Editing a minibinder against a Sporosarcina lipoprotein

The target is a lipoprotein from Sporosarcina, and the sequence used here may be just one domain of it.

Target sequence: MRQLVYMGMCVLLLAACGNREDLNNERTAKQEVMSSQLKTGAFAKEKNPETRQKLVESVLKDTKFGDFVSVEGLDTKEPYSLEIEYKGKENLSEKMTIKSMQLTVRDAVYAIKELGLNIDNISVNVKYPFTDNYGNSFYRYVIKSNYSGSTVERLNADRKKFKEENLPIVADEWWSHPSFE

Its binding site consists mostly of strands, with a few loop residues. It offers acidic side chains (E72, E83, E85, D120, E173), lysines (K127, K144) and aromatic rings (Y141, W175). The binder is a helical protein of 67 residues that meets this surface with its first and third helices.

Starting binder: LSLDLLDPADLFIIREVRKLTPEAREQWEREVREELARRGVADDDPDGRSQVLWRVYLRIKKRLEAQ

Modelled complex:
Amino acid sequence: MRQLVYMGMCVLLLAACGNREDLNNERTAKQEVMSSQLKTGAFAKEKNPETRQKLVESVLKDTKFGDFVSVEGLDTKEPYSLEIEYKGKENLSEKMTIKSMQLTVRDAVYAIKELGLNIDNISVNVKYPFTDNYGNSFYRYVIKSNYSGSTVERLNADRKKFKEENLPIVADEWWSHPSFE
Amino acid sequence: LSLDLLDPADLFIIREVRKLTPEAREQWEREVREELARRGVADDDPDGRSQVLWRVYLRIKKRLEAQ
Repeated sequence: MRQLVYMGMCVLLLAACGNREDLNNERTAKQEVMSSQLKTGAFAKEKNPETRQKLVESVLKDTKFGDFVSVEGLDTKEPYSLEIEYKGKENLSEKMTIKSMQLTVRDAVYAIKELGLNIDNISVNVKYPFTDNYGNSFYRYVIKSNYSGSTVERLNADRKKFKEENLPIVADEWWSHPSFE
Repeated sequence: LSLDLLDPADLFIIREVRKLTPEAREQWEREVREELARRGVADDDPDGRSQVLWRVYLRIKKRLEAQ
């Protein structure tokens, strides 16, 4: 019932075609950086906060399902309490949009897990564009989630074995907007 | 803090806070006010407000679980 209000936003954003070339190049570069960093364990041992911030940002940007906004919490002593924000991408259907946002959250949690950081907890929050009756677009939070360090340790190391639809079950805190229940 | 500003994410956080003891809810309210001031979150910044409500809730909940 609520789905029809949001479908108009997908058409508007699909007209912004330039992102496809940028996404393709960005994916390739991120895959190379992530593979090299994981092999050396460089993320786990980096002591320079500015370099650590940039390295973590580079792996969190490596997703095809959502647009990275920010990560906070790397400028403190371990264990880190991270707050990660994404913008969800519009899709042609609500089902595809929900799945895409859950994949975004999965990829963020697994990116942090694979870096080997000493984690107290991770919050992953997603904003999504809504359109009012006058055609104005604005972002609102549609996912608030939190994963403890122990939850992150319990996840299967192979992200392909973890179904993103199980995020609400395993998360220490989970909320989604009523439009995506 | 105005409860009449009804973003669904903020309503969720407020409902979770209401499940806490009255003492913990009072602590959450004080710490939210302090955090908003410390970060300089403007009255017309709903994203900044939502982040603070969420961070303080998680902090309070973790503190209670450690007891």

All structures and binding effects described here are computed, and however reasonable they look, none has been measured. Each candidate is made from the best design so far and compared with it. Edited residues always belong to the binder.

1. The first candidate carries D7A and P8L, and it is predicted to bind more weakly. Position 7, in a loop, only grazes the target's R140 as either aspartate or alanine. In helix 1, P8 rests against the target's W175 and H177, and leucine keeps those contacts while also reaching P178. The contacts do not explain the loss, though aspartate and proline both suit the start of a helix, so replacing them may unsettle the binder itself. Neither edit is kept.

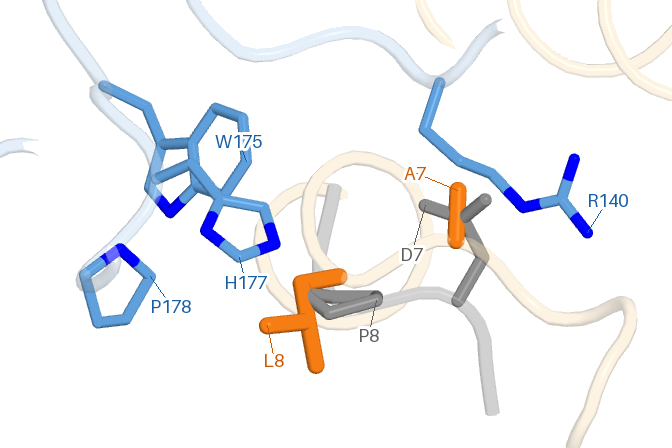
Edits P8L and D7A near the target's R140, W175, H177 and P178, with old side chains in gray, new ones in orange and target residues in blue. In every panel, a dashed line is a polar contact in that particular model; the text goes by what most predictions agree on, which may be fewer bonds.

2. Together, F12P, D47S and K61Y are predicted to weaken binding severely. In the starting design, F12 of helix 1 lies against the target's W175, while in helix 3, D47 and K61 form salt bridges with the target's K127 and E173, respectively. The candidate cannot be placed reliably on the target, so its new contacts are unknown. Proline within a helix is a plausible culprit, but both charge pairs are removed too, and the blame cannot be divided. The starting design stays.

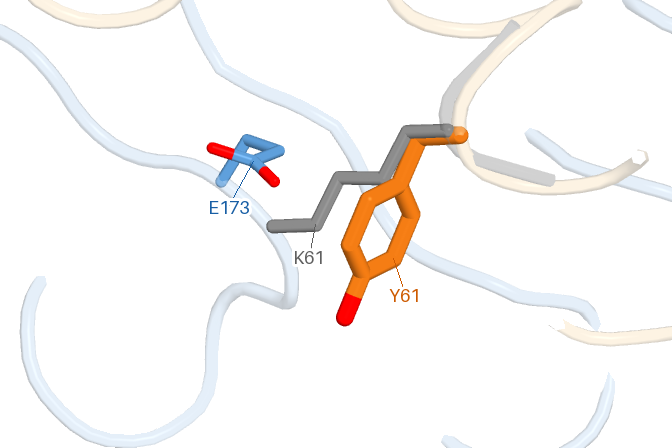
K61Y beside the target's E173, with the candidate overlaid on the earlier design's pose.

3. S50E alone is computed to be strongly unfavorable. This small helix 3 serine sits against the target's Y141 and hydrogen bonds to K144. A glutamate might seem a natural partner for that lysine, yet no dependable binding arrangement emerges. The likely inference is that this spot has too little room for a longer, charged side chain. Serine is retained.

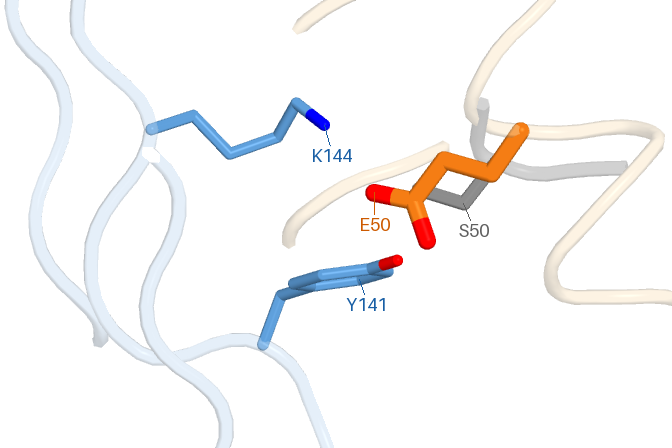
S50E with the target's Y141 and K144.

4. With A9E, S50D and Q51R, predicted binding is greatly reduced. Before the edits, A9 of helix 1 nestles against the target's K144 and W175, and Q51 of helix 3 hydrogen bonds to its E85 and Y141. Afterward the binder's placement is uncertain. An acid at position 50 again accompanies a large loss, although the other new charges could also be responsible. The candidate is dropped.

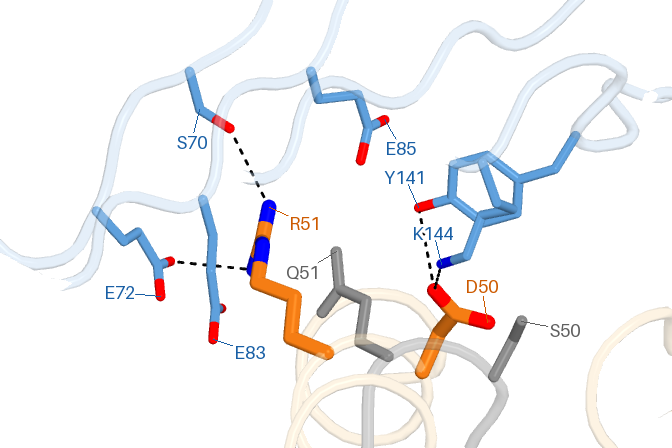
Q51R and S50D among the target's S70, E72, E83, E85, Y141 and K144.

5. The single edit W54N is predicted to be very harmful. W54, in the middle of helix 3, hydrogen bonds to the target's S123 and spreads its rings over K144, S145 and E173. With asparagine, no convincing complex is modelled. Asparagine can form hydrogen bonds but offers little surface, which suggests that the broad covering provided by tryptophan matters. W54 stays.

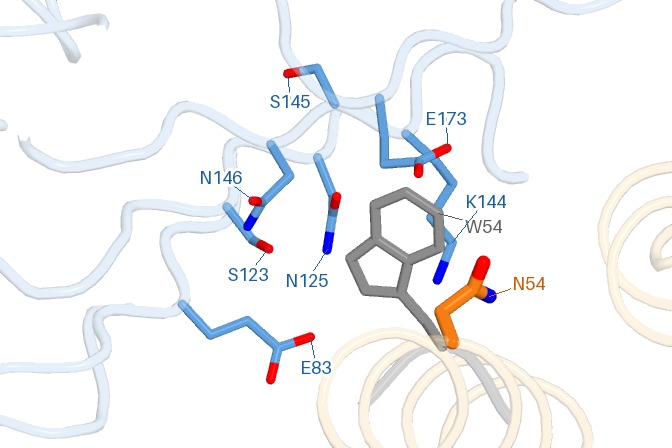
W54N, overlaid on the earlier design's pose, with the target's E83, S123, N125, K144, S145, N146 and E173.

6. Next comes Q51E, which is predicted to weaken binding sharply. Glutamine donates a hydrogen bond to the target's E85 and also bonds to Y141, whereas the glutamate candidate has no trustworthy placement. The side chains are nearly the same shape, so charge is the probable cause: a donor becomes a negative group close to the target's E83 and E85. The edit is discarded.

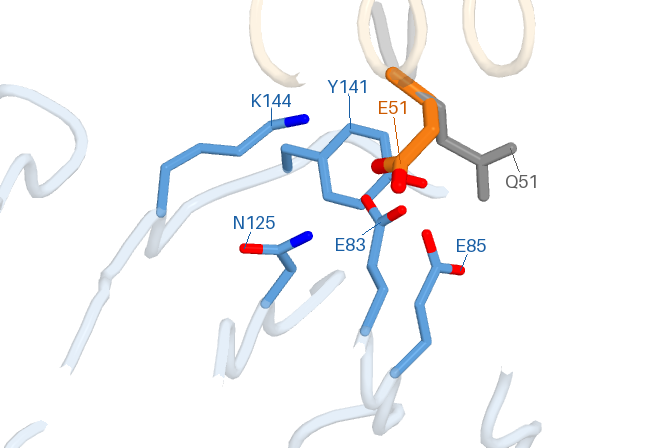
Q51E, overlaid on the earlier design's pose, with the target's E83, E85, N125, Y141 and K144.

7. The candidate with L20I and K62R is predicted to bind more tightly. Position 20 lies in a loop and makes no lasting contact with the target in either form. Late in helix 3, arginine preserves the salt bridge that K62 makes with the target's D120 and adds packing against N121. The binder's W54 also gains packing against the target's S123 and N146. Arginine's broad, flat tip may explain the gain, but the edits are not tested separately. Both are carried forward in the new best design so far.

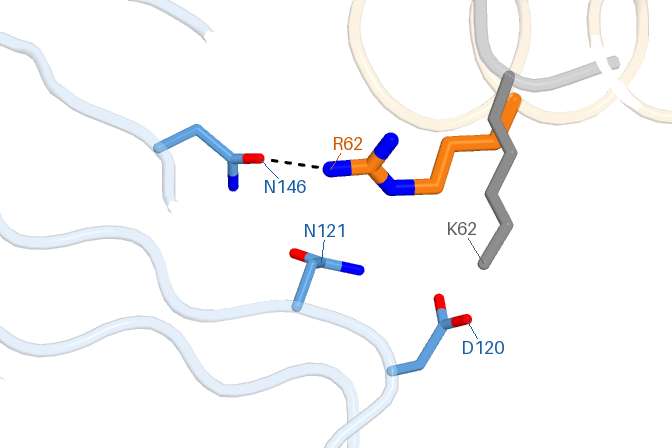
K62R with the target's D120, N121 and N146.

8. For Q51N, predicted binding is essentially unchanged. The shorter amide gives up the hydrogen bond to the target's E85, instead bonding to Y141 and K144 and leaning on Y141. Elsewhere, the binder's L58 picks up the target's E173, while W54 loses its packing against S123 and N146. Read alongside Q51E, this suggests that a neutral amide matters more here than any particular partner. With no clear gain, glutamine stays.

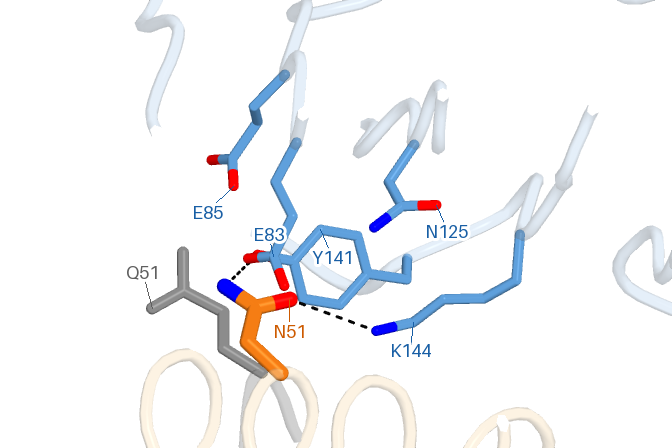
Q51N with the target's E83, E85, N125, Y141 and K144.

9. Combining F12A, R55E and L58Q is computed to be highly unfavorable. F12 normally packs against the target's W175, and on helix 3, R55 pairs with the target's E72 and E83 while L58 rests on N146. The edits strip away hydrophobic surface and put an acid opposite acids, and the modelling finds no reliable complex. Any of the three could contribute, and none is kept.

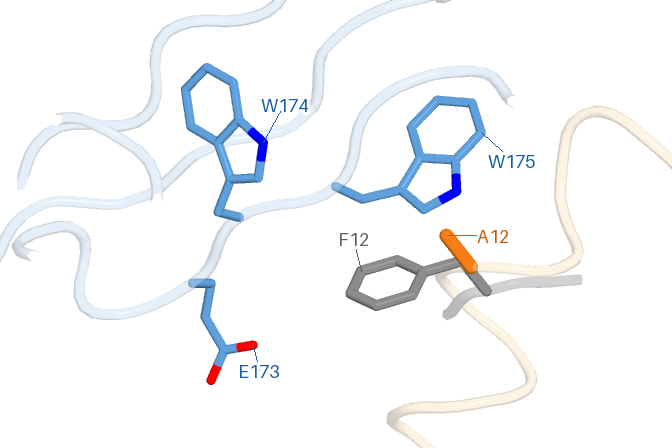
F12A, overlaid on the earlier design's pose, with the target's E173, W174 and W175.

10. A9I, W54Y and R62L together are predicted to make binding much weaker. Isoleucine adds bulk where A9 meets the target's K144 and W175, tyrosine shrinks the central ring system at position 54, and leucine removes the charge facing the target's D120. The resulting placement is too uncertain to give new contacts. This combination cannot tell us whether tyrosine alone would serve in place of tryptophan, and it is set aside.

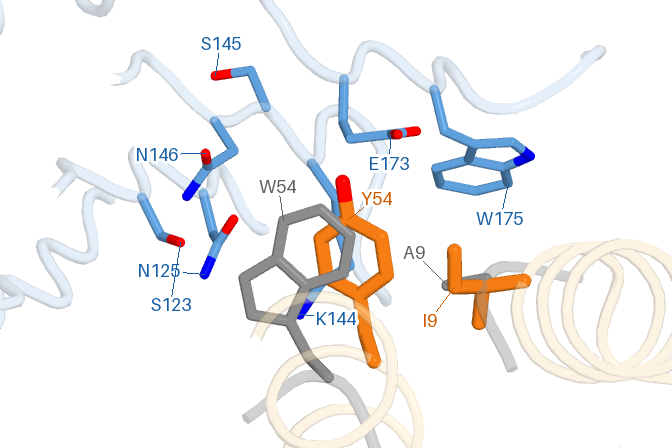
W54Y and A9I with the target's S123, N125, K144, S145, N146, E173 and W175.

11. On its own, R62L is predicted to be very harmful. Leucine still packs against the target's N121, but the salt bridge to D120 is gone. Since both lysine and arginine make that bridge, positive charge appears to be the main requirement here. This edit could account for the previous candidate's loss, although that does not clear its companions. Arginine remains.

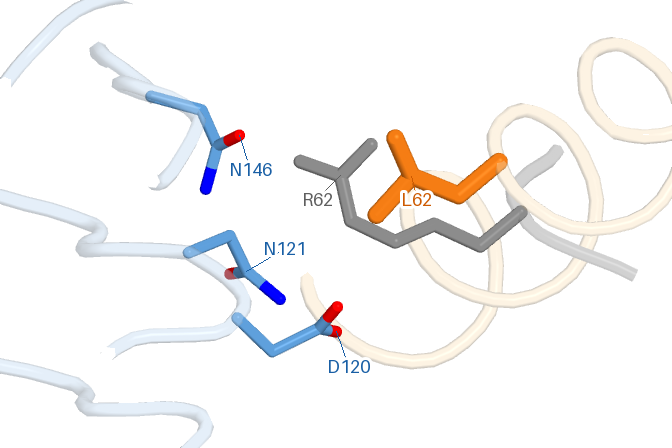
R62L with the target's D120, N121 and N146.

12. Y57L is predicted to weaken binding greatly. The helix 3 tyrosine both packs against the target's E173 and hydrogen bonds to it, while leucine makes no persistent contact. The binder's S50 also loses a backbone hydrogen bond to the target's K144, and W54 loses packing against S123 and N146. A new contact between the binder's I13 and the target's K144 does not compensate. Tyrosine's reach and hydroxyl probably help seat the whole helix, and it is retained.

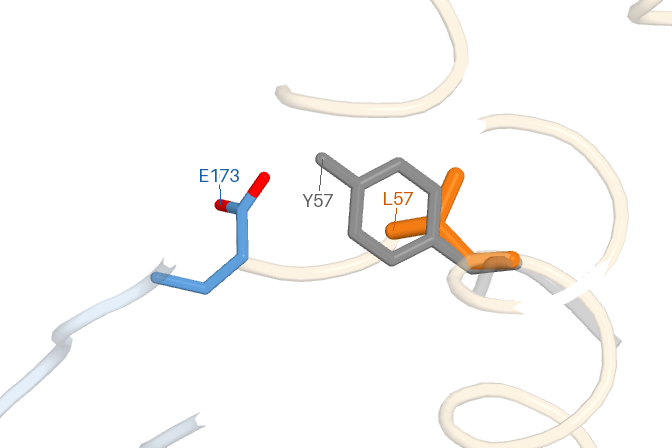
Y57L beside the target's E173.

13. With D47N, predicted binding is improved. Early in helix 3, asparagine keeps the packing against the target's K127 and Y141 but trades the K127 salt bridge for a hydrogen bond to the backbone of Y139. The binder's P46 now touches the target's R140, and W54 bonds to N125, while A9 loses its contact with K144 and W54 its packing against S123 and N146. An amide can donate to a backbone carbonyl, as a charged aspartate cannot, and shedding negative charge may also suit this acid-rich site. D47N joins the best design so far.

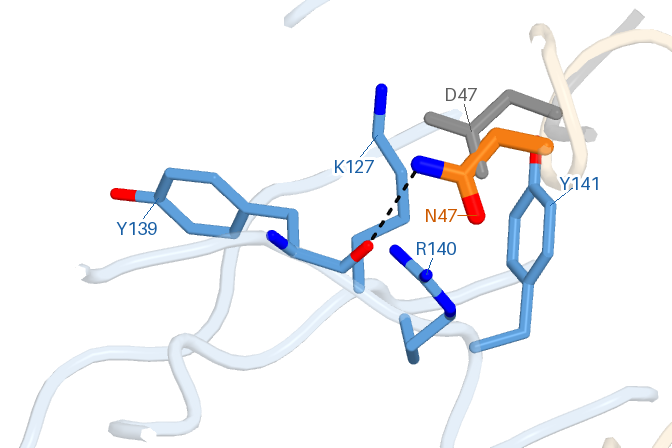
D47N with the target's K127, Y139, R140 and Y141.

14. R55A is predicted to be harmless, with no real gain either. Arginine here forms a salt bridge with the target's E83, which alanine scarcely reaches. Meanwhile the binder's R39 switches its own salt bridge from the target's E72 to E83, perhaps covering the loss. A salt bridge can evidently be dispensable in the model, in contrast to the one at position 62. The best design so far keeps R55.

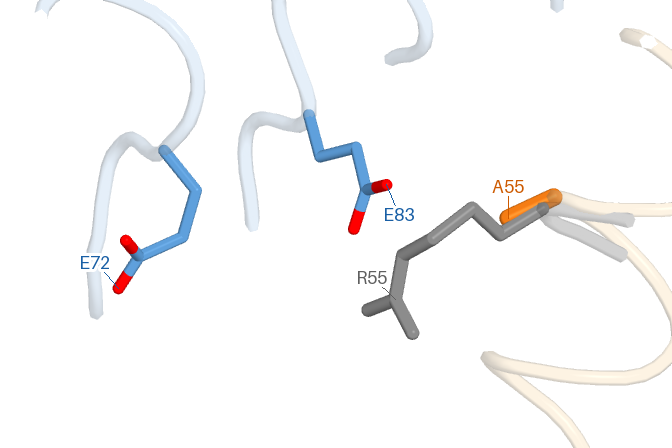
R55A with the target's E72 and E83.

15. The edits E16Q, T21P and P46V are together predicted to strengthen binding. In helix 1, E16 sits close to the like charge of the target's E173, and glutamine replaces that pairing with a hydrogen bond. Loop position 21 has no stable target contact before or after, and valine at position 46 in helix 3 packs against the target's R140 as proline does. The binder's K61 loses its packing against E173. Relief of repulsion is an appealing explanation, but no candidate isolates E16Q. All three edits are kept.

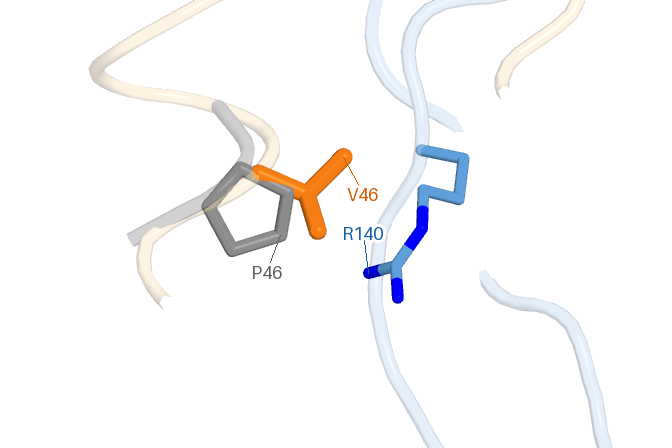
P46V beside the target's R140.

This last candidate is the best overall. It carries E16Q, L20I, T21P, P46V, D47N and K62R, has a confidently modelled interface, and is predicted to bind far more tightly than the starting design.

Final binder: LSLDLLDPADLFIIRQVRKIPPEAREQWEREVREELARRGVADDDVNGRSQVLWRVYLRIKRRLEAQ

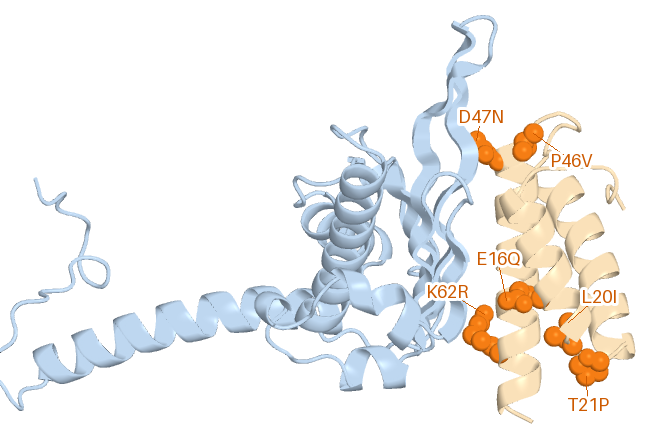
The whole final complex, with the target in pale blue, the binder in pale orange and side chains that differ from the start as orange spheres.

The predictions favor a binder whose third helix carries most of the interface. That helix does best with a broad tryptophan at 54 over the target's K144, S145 and E173, a tyrosine at 57 bonding to E173, a small serine at 50, and a positive side chain at 62 facing D120. Neutral amides suit positions 47 and 51, and probably 16 in helix 1. The binder's P8, A9 and F12 cover the target's W175, L58 rests on N146 and K61 pairs with E173, though these are only ever edited in combinations. R55 can give way to alanine.

The changes to avoid, according to the predictions, are acids at 50 or 51, a small polar residue at 54, and leucine at 57 or 62. Charge is best judged position by position, since this target appears to reward a positive partner for D120 but a neutral one beside K127.